A tyrosine on a loop of the target, a YlxR family protein from Cyanophyceae, offers a binder both an aromatic face and a hydroxyl group. The site also holds a loop methionine and several arginines. All structures and binding outcomes here are computed from models of the complex, and none is measured.

Target sequence: MKPQHRRCLSCRKVAPKNEFWRIVRVYPSRQIQLDQGMGRSAYLCPQASCLQAARQKNRLGRALKAPVPDAVYEQLLARLVHSV

Starting binder: MTPEEAFKLYEENEEKALKAAKEFIKDPEFIKYIEDLFELTQKGVSDEEIYNYLKKNFKGGLAGEFVENLEDNGAAENLFFDLAELYYEWKKSQ

Computed backbone of the complex, before any changes:
């Protein structure tokens, strides 16, 4: 994979990591955090289809190997409402 | 196996890569890298400061390969934290 590139959890698009939302399970607390933090991470295109796909069947939680609070999904959804 | 081989394998099958790379947690420098990261995060040191510390103190070898790749490679990022958790689970069970 090219340097500084990541892959969307949902649609598998490869792009520079700054094009994605980053969802982090912060090490070592295992709390879920957006954008910043050191820990196991998943990346999502900032679009509704990718967010909804990641939420379905707990795909984001399975990718992070930790429960993802509903508040995290609501924060990401709020970003889409404000940026559209 | 090399870190690069482990990163490529991780993209294909995370569980298989972790199993193959678990010997990395026997390397003393790699253990120091894990423990230093844990200590710095406990102290509330910023991500940028942690990253600068790691790049300065871990050059070459197994740990250096991971540090060089953390920013550039998502597989390196996630494999490292999988190995760190494996190390602490093992340590706790001793």
């Amino acid at each position: 994979m090219k340097p500084q590139h990541r892959r969307c959890l949902s649609c598998r698009k490869v792009a520079p990591k700054n094009e994605f939302w980053r969802i982090v399970r912060v090490y070592p607390s295992r709390q879920i955090q957006l954008d910043q933090g050191m820990g196991r991470s998943a990346y999502l295109c900032p679009q509704a289809s990718c967010l909804q796909a990641a939420r379905q069947k707990n795909r984001l939680g399975r990718a992070l190997k930790a429960p993802v609070p509903d508040a995290v999904y609501e924060q990401l959804l709020a970003r889409l409402v404000h940026s559209v | 196996m090399t870190p690069e081989e482990a990163f490529k394998l991780y993209e294909e099958n995370e569980e298989k890569a972790l199993k193959a790379a678990k010997e990395f947690i026997k390397d003393p420098e790699f253990i120091k890298y894990i423990e230093d990261l844990f200590e710095l995060t406990q102290k509330g040191v910023s991500d940028e400061e942690i990253y600068n510390y790691l790049k300065k103190n871990f050059k070459g070898g197994l740990a250096g390969e991971f540090v060089e790749n953390l920013e550039d490679n998502g597989a390196a990022e996630n494999l490292f934290f999988d190995l760190a958790e494996l190390y602490y689970e093992w340590k706790k069970s001793q």

The helical binder packs against target Tyr27 and Met38 and sets acidic side chains against target Arg6, Arg22, Arg25, Arg30 and Arg40. Each mutant is built from, and compared with, the best design so far, called the reference. Mutations are always in the binder.

The first mutant has aspartate in place of Glu11, phenylalanine in place of Leu37 and isoleucine in place of Glu85. Glu11 grazes target Met1, Leu37 rests on target Met38, and Glu85 forms salt bridges with target Arg25 and Arg30. For these mutations, predicted binding is much lower. No reliable complex emerges, perhaps partly because isoleucine cannot pair with the arginines.

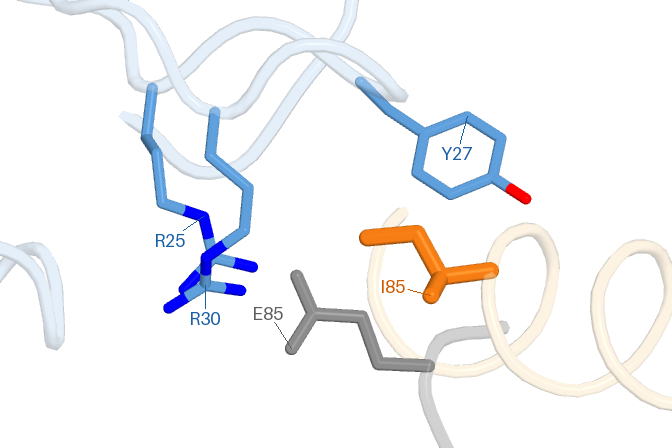
Isoleucine in place of Glu85 near target Arg25, Tyr27 and Arg30, with the old side chain gray, the new one orange and target residues blue. These views use one predicted model apiece and draw its polar contacts as dashes; the text counts only contacts that most of the models share.

Next come tyrosine in place of Phe38, leucine in place of Asp47 and tryptophan in place of Phe81. Phe38 packs against target Tyr27 and Pro28, Asp47 touches target Met38 and hydrogen-bonds to the Gly37 backbone, and Phe81 lies on target Tyr27, Met38 and Gly39. Predicted affinity after these mutations is reduced. Trp81 keeps its partners, but Tyr38 loses Pro28 and Leu47 loses Gly37. The missing backbone bond is one plausible cost.

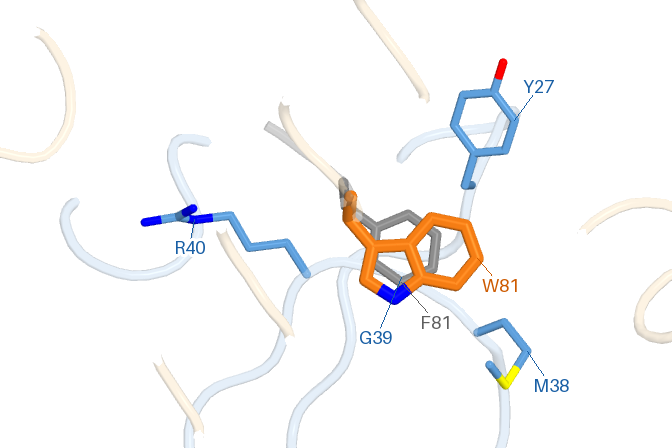
Tryptophan in place of Phe81, with target Tyr27, Met38, Gly39 and Arg40.

The third mutant carries arginine in place of both Glu14 and Asn73, valine in place of Glu15, and lysine in place of Phe81. Glu14 pairs with target Arg40, Asn73 skims target Arg6, Glu15 has no stable partner, and Phe81 covers the Tyr27 and Met38 patch. The models suggest a much worse binder. Its placement is uncertain, and the added positive charge may be repelled by the target's arginines.

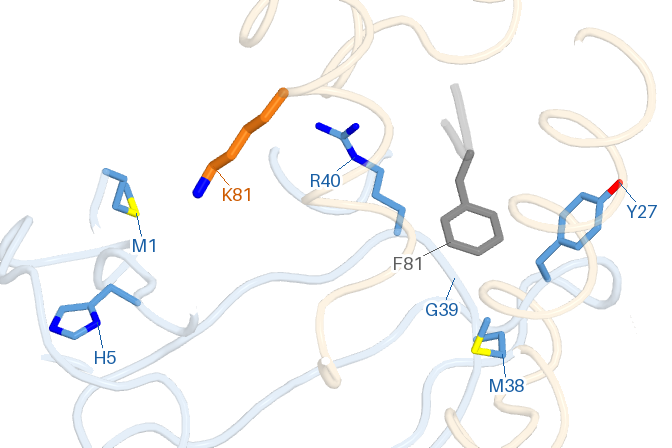
Lysine in place of Phe81, overlaid on the reference pose near target Tyr27, Met38 and Arg40.

Lysine in place of Glu15 alters a residue with no lasting target contact. For this mutation, predicted binding is about steady. Lys15 also stays clear, which probably explains the tolerance, while binder Tyr51 picks up contact with target Met38.

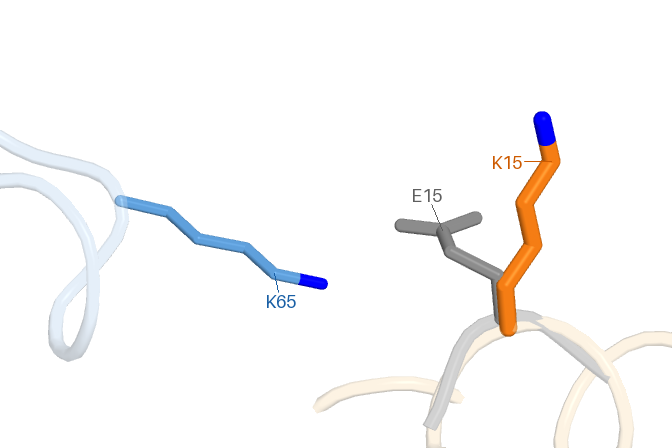
Lysine in place of Glu15, with target Lys65.

Another mutant combines tyrosine in place of Glu11, arginine in place of Glu14, lysine in place of Gly74 and leucine in place of Asn78. Glu11 and Gly74 brush target Met1 and Arg6, respectively. Glu14 and Asn78 both meet target Arg40, and Asn78 also bonds to the target Ser41 backbone. Predicted affinity is sharply reduced. The models settle on no dependable arrangement, possibly reflecting charge repulsion and lost polar contacts.

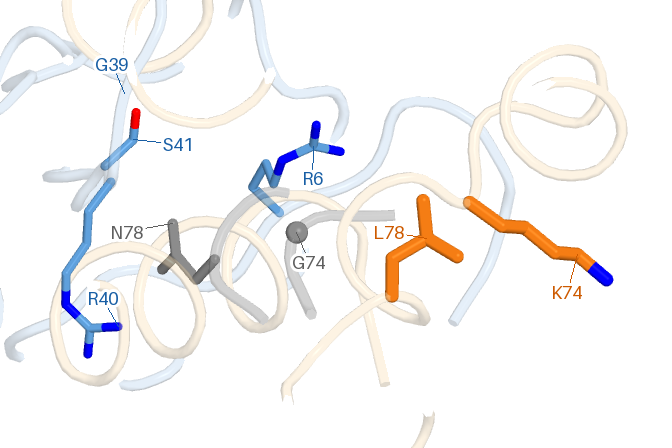
Leucine in place of Asn78 and lysine in place of Gly74, overlaid on the reference pose near target Arg6, Arg40 and Ser41.

Histidine in place of Phe38 changes the ring lying against target Tyr27 and Pro28. This is predicted to be a much better binder, and it becomes the reference. His38 preserves the packing and adds a hydrogen bond to Tyr27. A smaller, polar ring may suit this spot, although the bond alone may not explain so large a gain.

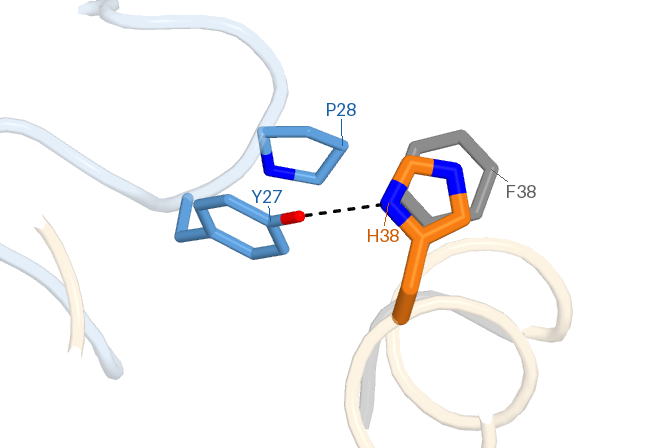
Histidine in place of Phe38, with target Tyr27 and Pro28.

The next mutation is lysine in place of Asp72, which touches target Pro3, bonds to Gln4 through side chain and backbone, and bonds to Arg6 through its backbone. Predicted binding is essentially steady. Lys72 gives up only the side-chain bond, suggesting that the main chain does most of the work here.

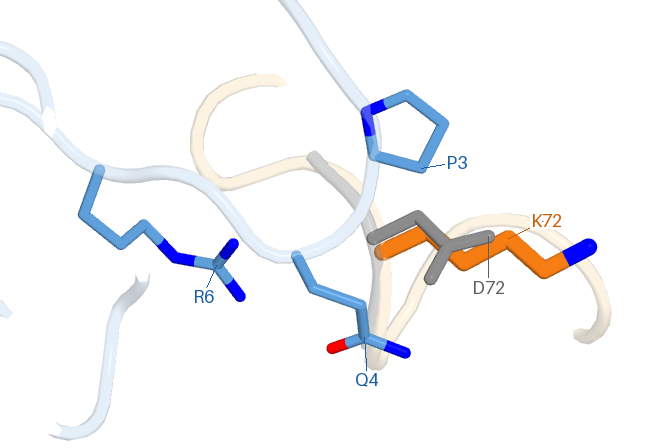
Lysine in place of Asp72, with target Pro3, Gln4 and Arg6.

Aspartate in place of Glu71 and serine in place of Asp72 accompany tryptophan in place of Tyr88. The Glu71 backbone bonds to target Arg6 and Lys17, Asp72 holds target Gln4 and Arg6, and Tyr88 now only grazes target Tyr27. Computed affinity after these mutations is little changed. The backbone bonds survive, Asp71 engages Gln4 and pairs with Lys17, and Trp88 bonds to Tyr27. Binder Leu37 and Glu85 lose their Tyr27 packing, perhaps offsetting those gains.

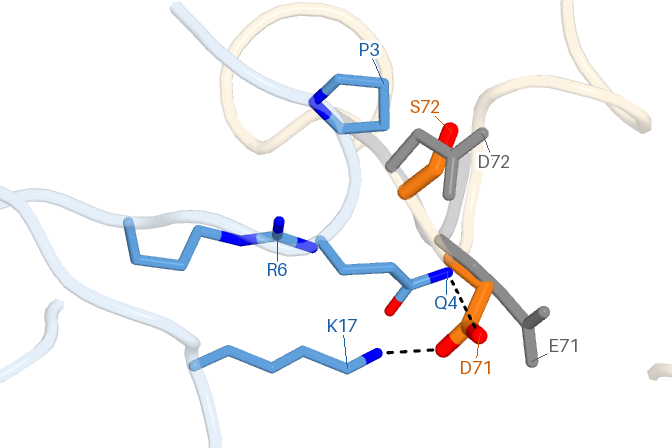
Serine in place of Asp72 and aspartate in place of Glu71, with target Gln4, Arg6 and Lys17.

The following mutant has tyrosine in place of His38, glutamate in place of Asp47 and isoleucine in place of Leu70. These residues meet target Tyr27 and Pro28, target Gly37 and Met38, and, faintly, target Arg6, respectively. The models indicate a probably neutral change. Glu47 keeps the Gly37 bond, and the Ile70 backbone bonds to Arg6. Tyr38 packs without bonding to Tyr27, so that hydrogen bond appears dispensable in this combination.

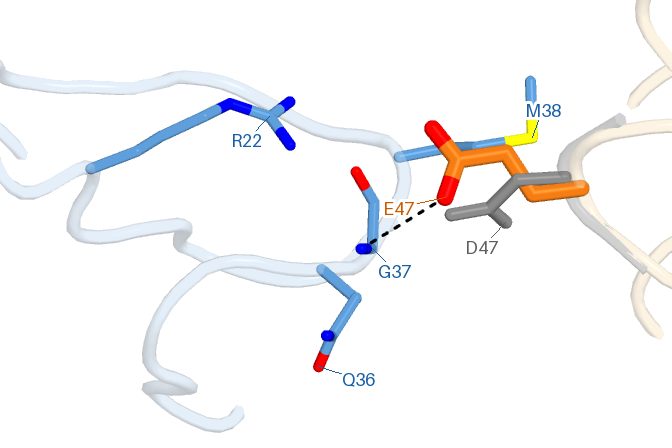
Glutamate in place of Asp47, with target Arg22, Gly37 and Met38.

Aspartate in place of Glu85 shortens the acid that pairs with target Arg25 and Arg30 and leans on Tyr27. For this mutation, modelled binding is about level. Asp85 leaves Tyr27 but retains the salt bridges, so charge seems to matter more than length.

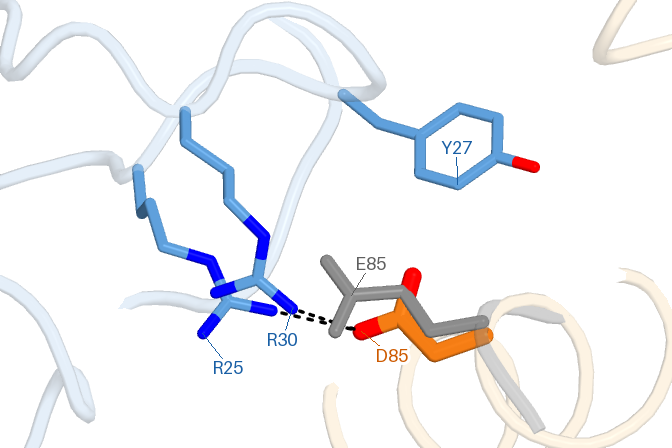
Aspartate in place of Glu85, with target Arg25, Tyr27 and Arg30.

Aspartate in place of both Asn13 and Glu85 is then combined with glutamate in place of Asp47 and phenylalanine in place of Asn73. Asn13 has no regular partner, Glu85 holds target Arg25 and Arg30, Asp47 holds target Gly37, and Asn73 skims target Arg6. Predicted affinity is largely unchanged. The exchanged acids keep those bonds, and Phe73 reaches target Lys2 and Pro3 without evident benefit.

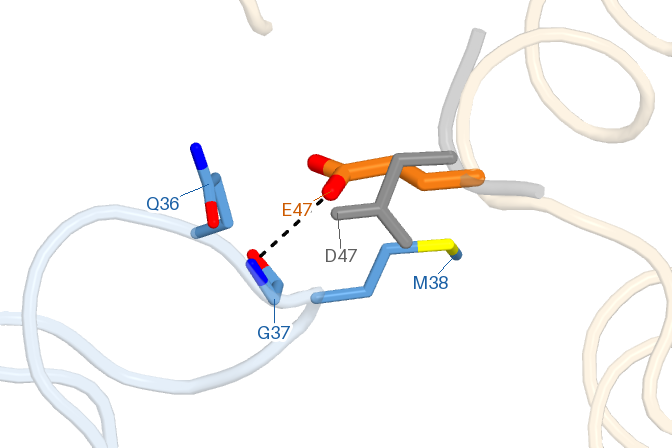
Glutamate in place of Asp47, with target Gln36, Gly37 and Met38.

The next mutant places serine in place of Asn73, glutamine in place of Gly74 and aspartate in place of Tyr88. The first two originals hardly reach target Arg6, and the last hardly reaches target Tyr27. It is predicted to be a better binder, and all three mutations enter the reference. Ser73 remains peripheral, but Gln74 packs against target Arg6 and Tyr43 and bonds to the Arg7 backbone, while Asp88 bonds to Tyr27. Binder Thr41 gains a bond to the Tyr27 backbone and Asp47 pairs with target Arg22, though His38 loses its hydrogen bond. Engaging underused positions plausibly helps, but no mutation is isolated.

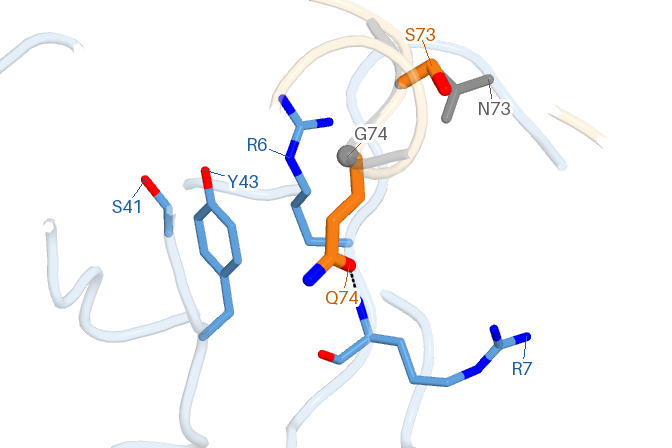
Glutamine in place of Gly74 and serine in place of Asn73, with target Arg6, Arg7 and Tyr43.

Serine in place of His38, valine in place of Glu77 and tryptophan in place of Phe81 follow. His38 and Phe81 both contact target Tyr27, while Glu77 pairs with target Arg6 and Arg22 and bonds to Tyr43. For these mutations, predicted binding is far lower. Trp81 keeps its neighbors, but Ser38 and Val77 disengage and the binder shifts. Losing a ring and a polar contact together may loosen the fit.

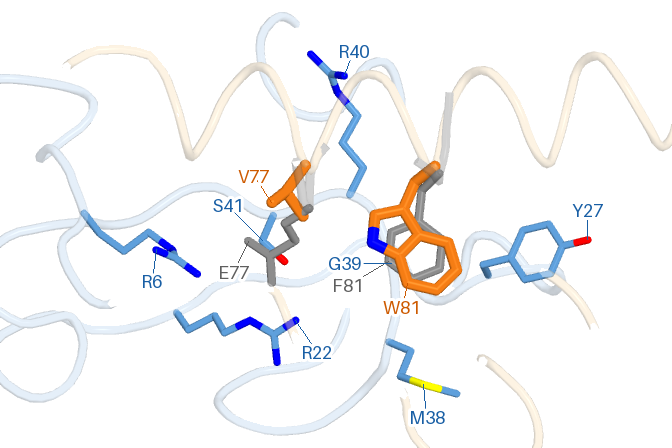
Tryptophan in place of Phe81 and valine in place of Glu77, with target Arg6, Arg22, Tyr27 and Met38.

A further mutant has serine in place of Thr41, methionine in place of Gln42, isoleucine in place of Tyr51 and asparagine in place of Glu77. Thr41 bonds to the target Tyr27 backbone and, like Tyr51, touches target Met38. Gln42 rests on target Pro28, and Glu77 holds target Arg6, Arg22 and Tyr43. Predicted affinity is improved, and this mutant becomes the reference. Binder Ser41 keeps the backbone bond, while Met42 and Ile51 give Pro28 and Met38 nonpolar partners. Asn77 trades its predecessor's contacts for a bond to the target Gly39 backbone, and Gln74 switches to the target Ser41 backbone. Better packing may contribute, and the salt bridges at 77 appear replaceable.

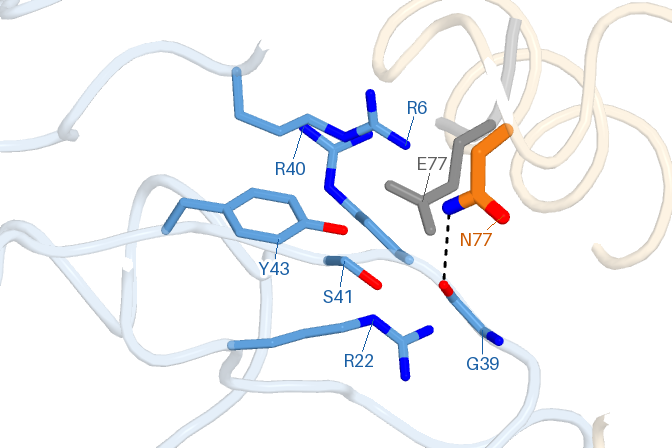
Asparagine in place of Glu77, with target Arg6, Arg22, Gly39 and Tyr43.

Next are threonine in place of Ile34, tyrosine in place of Asp72, histidine in place of Gln74 and valine in place of Asn78. Ile34 grazes target Tyr27, Asp72 holds target Gln4 and Arg6, and Gln74 and Asn78 both bond to the target Ser41 backbone. The models point to a much worse binder. Tyr72 preserves its backbone bonds, but neither His74 nor Val78 bonds to Ser41, and His74 leaves target Tyr43. These losses may outweigh a new bond from Asn77 to the same serine.

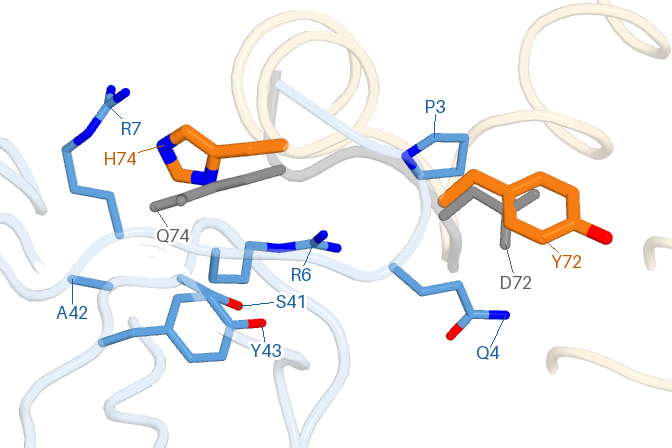
Tyrosine in place of Asp72 and histidine in place of Gln74, with target Gln4, Arg6, Ser41 and Tyr43.

Tryptophan in place of both Glu14 and Asn78 comes with asparagine in place of Asp72. Glu14 now pairs with target Arg40 and Lys65, Asn78 meets target Arg40 and Ser41, and Asp72 holds target Gln4 and Arg6. For this set, computed binding is lower. Trp78 keeps the Ser41 bond, but Trp14 merely rests on Lys65 and Asn72 loses its backbone bonds. Either loss could be responsible.

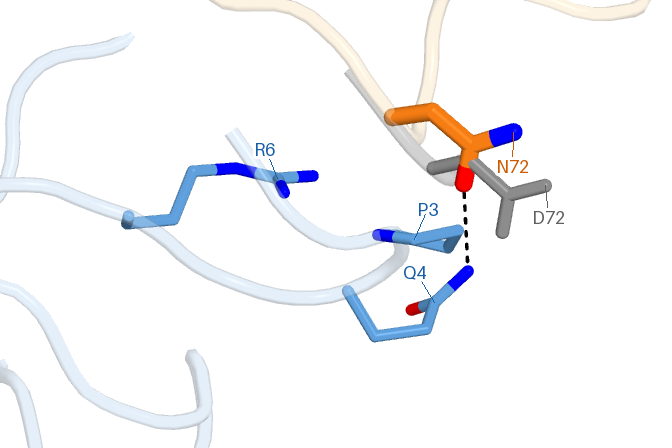
Asparagine in place of Asp72, with target Pro3, Gln4 and Arg6.

Another mutant has phenylalanine in place of Glu14, tyrosine in place of His38, leucine in place of Met42 and tryptophan in place of Phe81. Glu14 pairs with target Arg40 and Lys65, and the others pack around target Tyr27, Pro28 and Met38. Predicted affinity is greatly reduced. No trustworthy complex is obtained, so lost charge pairing and crowding by larger rings remain conjectures.

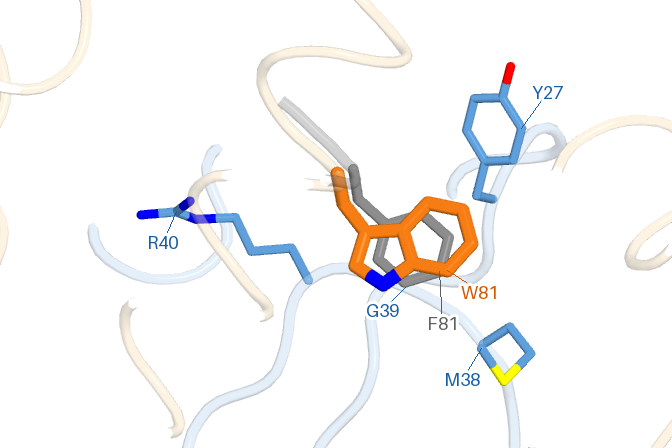
Tryptophan in place of Phe81, with target Tyr27, Met38, Gly39 and Arg40.

Glutamine in place of Asn77 lengthens the amide that bonds to the target Gly39 backbone. The change is predicted to be roughly neutral. Gln77 bonds instead to target Arg22 and Tyr43, and Gln74 returns to the target Arg7 backbone, suggesting that this region offers interchangeable polar partners.

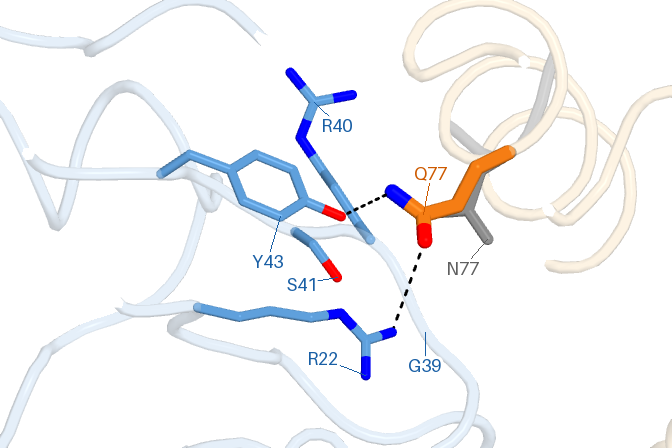
Glutamine in place of Asn77, with target Arg22, Gly39 and Tyr43.

Leucine in place of Glu14 and valine in place of Ile51 join methionine in place of Gln74 and asparagine in place of Glu85. Both glutamates form salt bridges, Ile51 touches target Met38, and Gln74 bonds to the target Ser41 backbone. For these mutations, predicted binding is much lower. Val51 and Met74 still pack, but the Ser41 bond disappears, Leu14 scarcely reaches target Arg40, and Asn85 only hydrogen-bonds to target Arg30. Neutralizing both acids is a likely contributor.

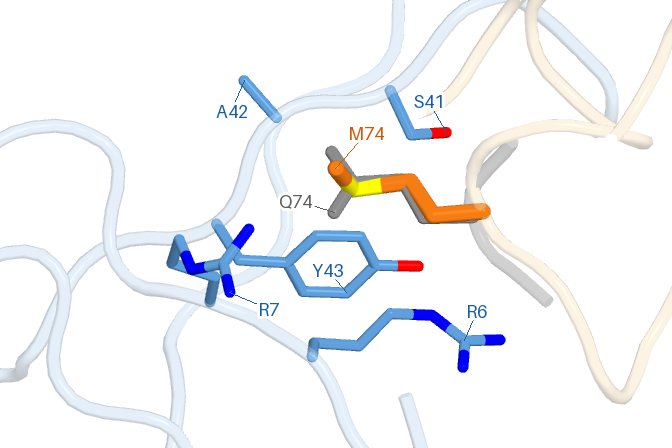
Methionine in place of Gln74, with target Arg6, Ser41 and Tyr43.

The best design is therefore the reference carrying His38, Ser41, Met42, Ile51, Ser73, Gln74, Asn77 and Asp88. It is predicted to bind far better than the start, with a confidently modelled interface.

Final binder: MTPEEAFKLYEENEEKALKAAKEFIKDPEFIKYIEDLHELSMKGVSDEEIINYLKKNFKGGLAGEFVENLEDSQAANNLFFDLAELYDEWKKSQ

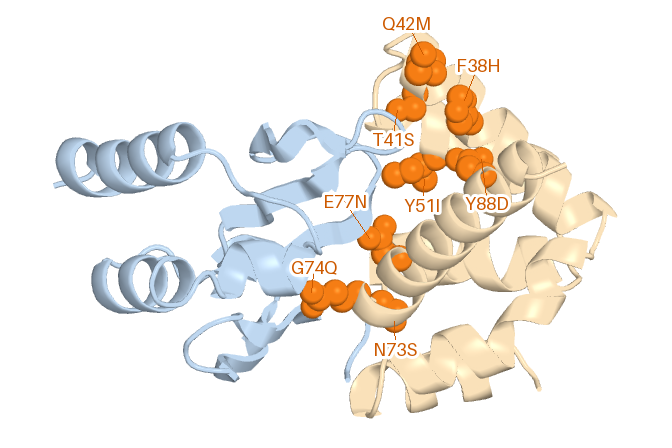
The final complex, with the target pale blue, the binder pale orange and side chains that differ from the start as orange spheres.

The predictions favor a binder that encloses target Tyr27, Pro28 and Met38, using histidine at 38, phenylalanine at 81 and nonpolar side chains at 37, 42, 50 and 51. Around this patch they favor acids: at 14 and 82 for target Arg40, at 85 for Arg25 and Arg30, at 47 for the Gly37 backbone and at 88 for Tyr27. Amides at 74, 77 and 78 suit the target surface around Gly39, Ser41 and Tyr43. At 71 and 72, backbone bonds to target Gln4 and Arg6 seem more important than side-chain identity.

The predictions argue against removing the charge at 14 or 85 and against replacing Phe81 or Asn78, although each of these was tested only alongside other mutations. Positive charge is tolerated at 15 and 72, but appears best kept away from positions whose side chains face the target's arginines.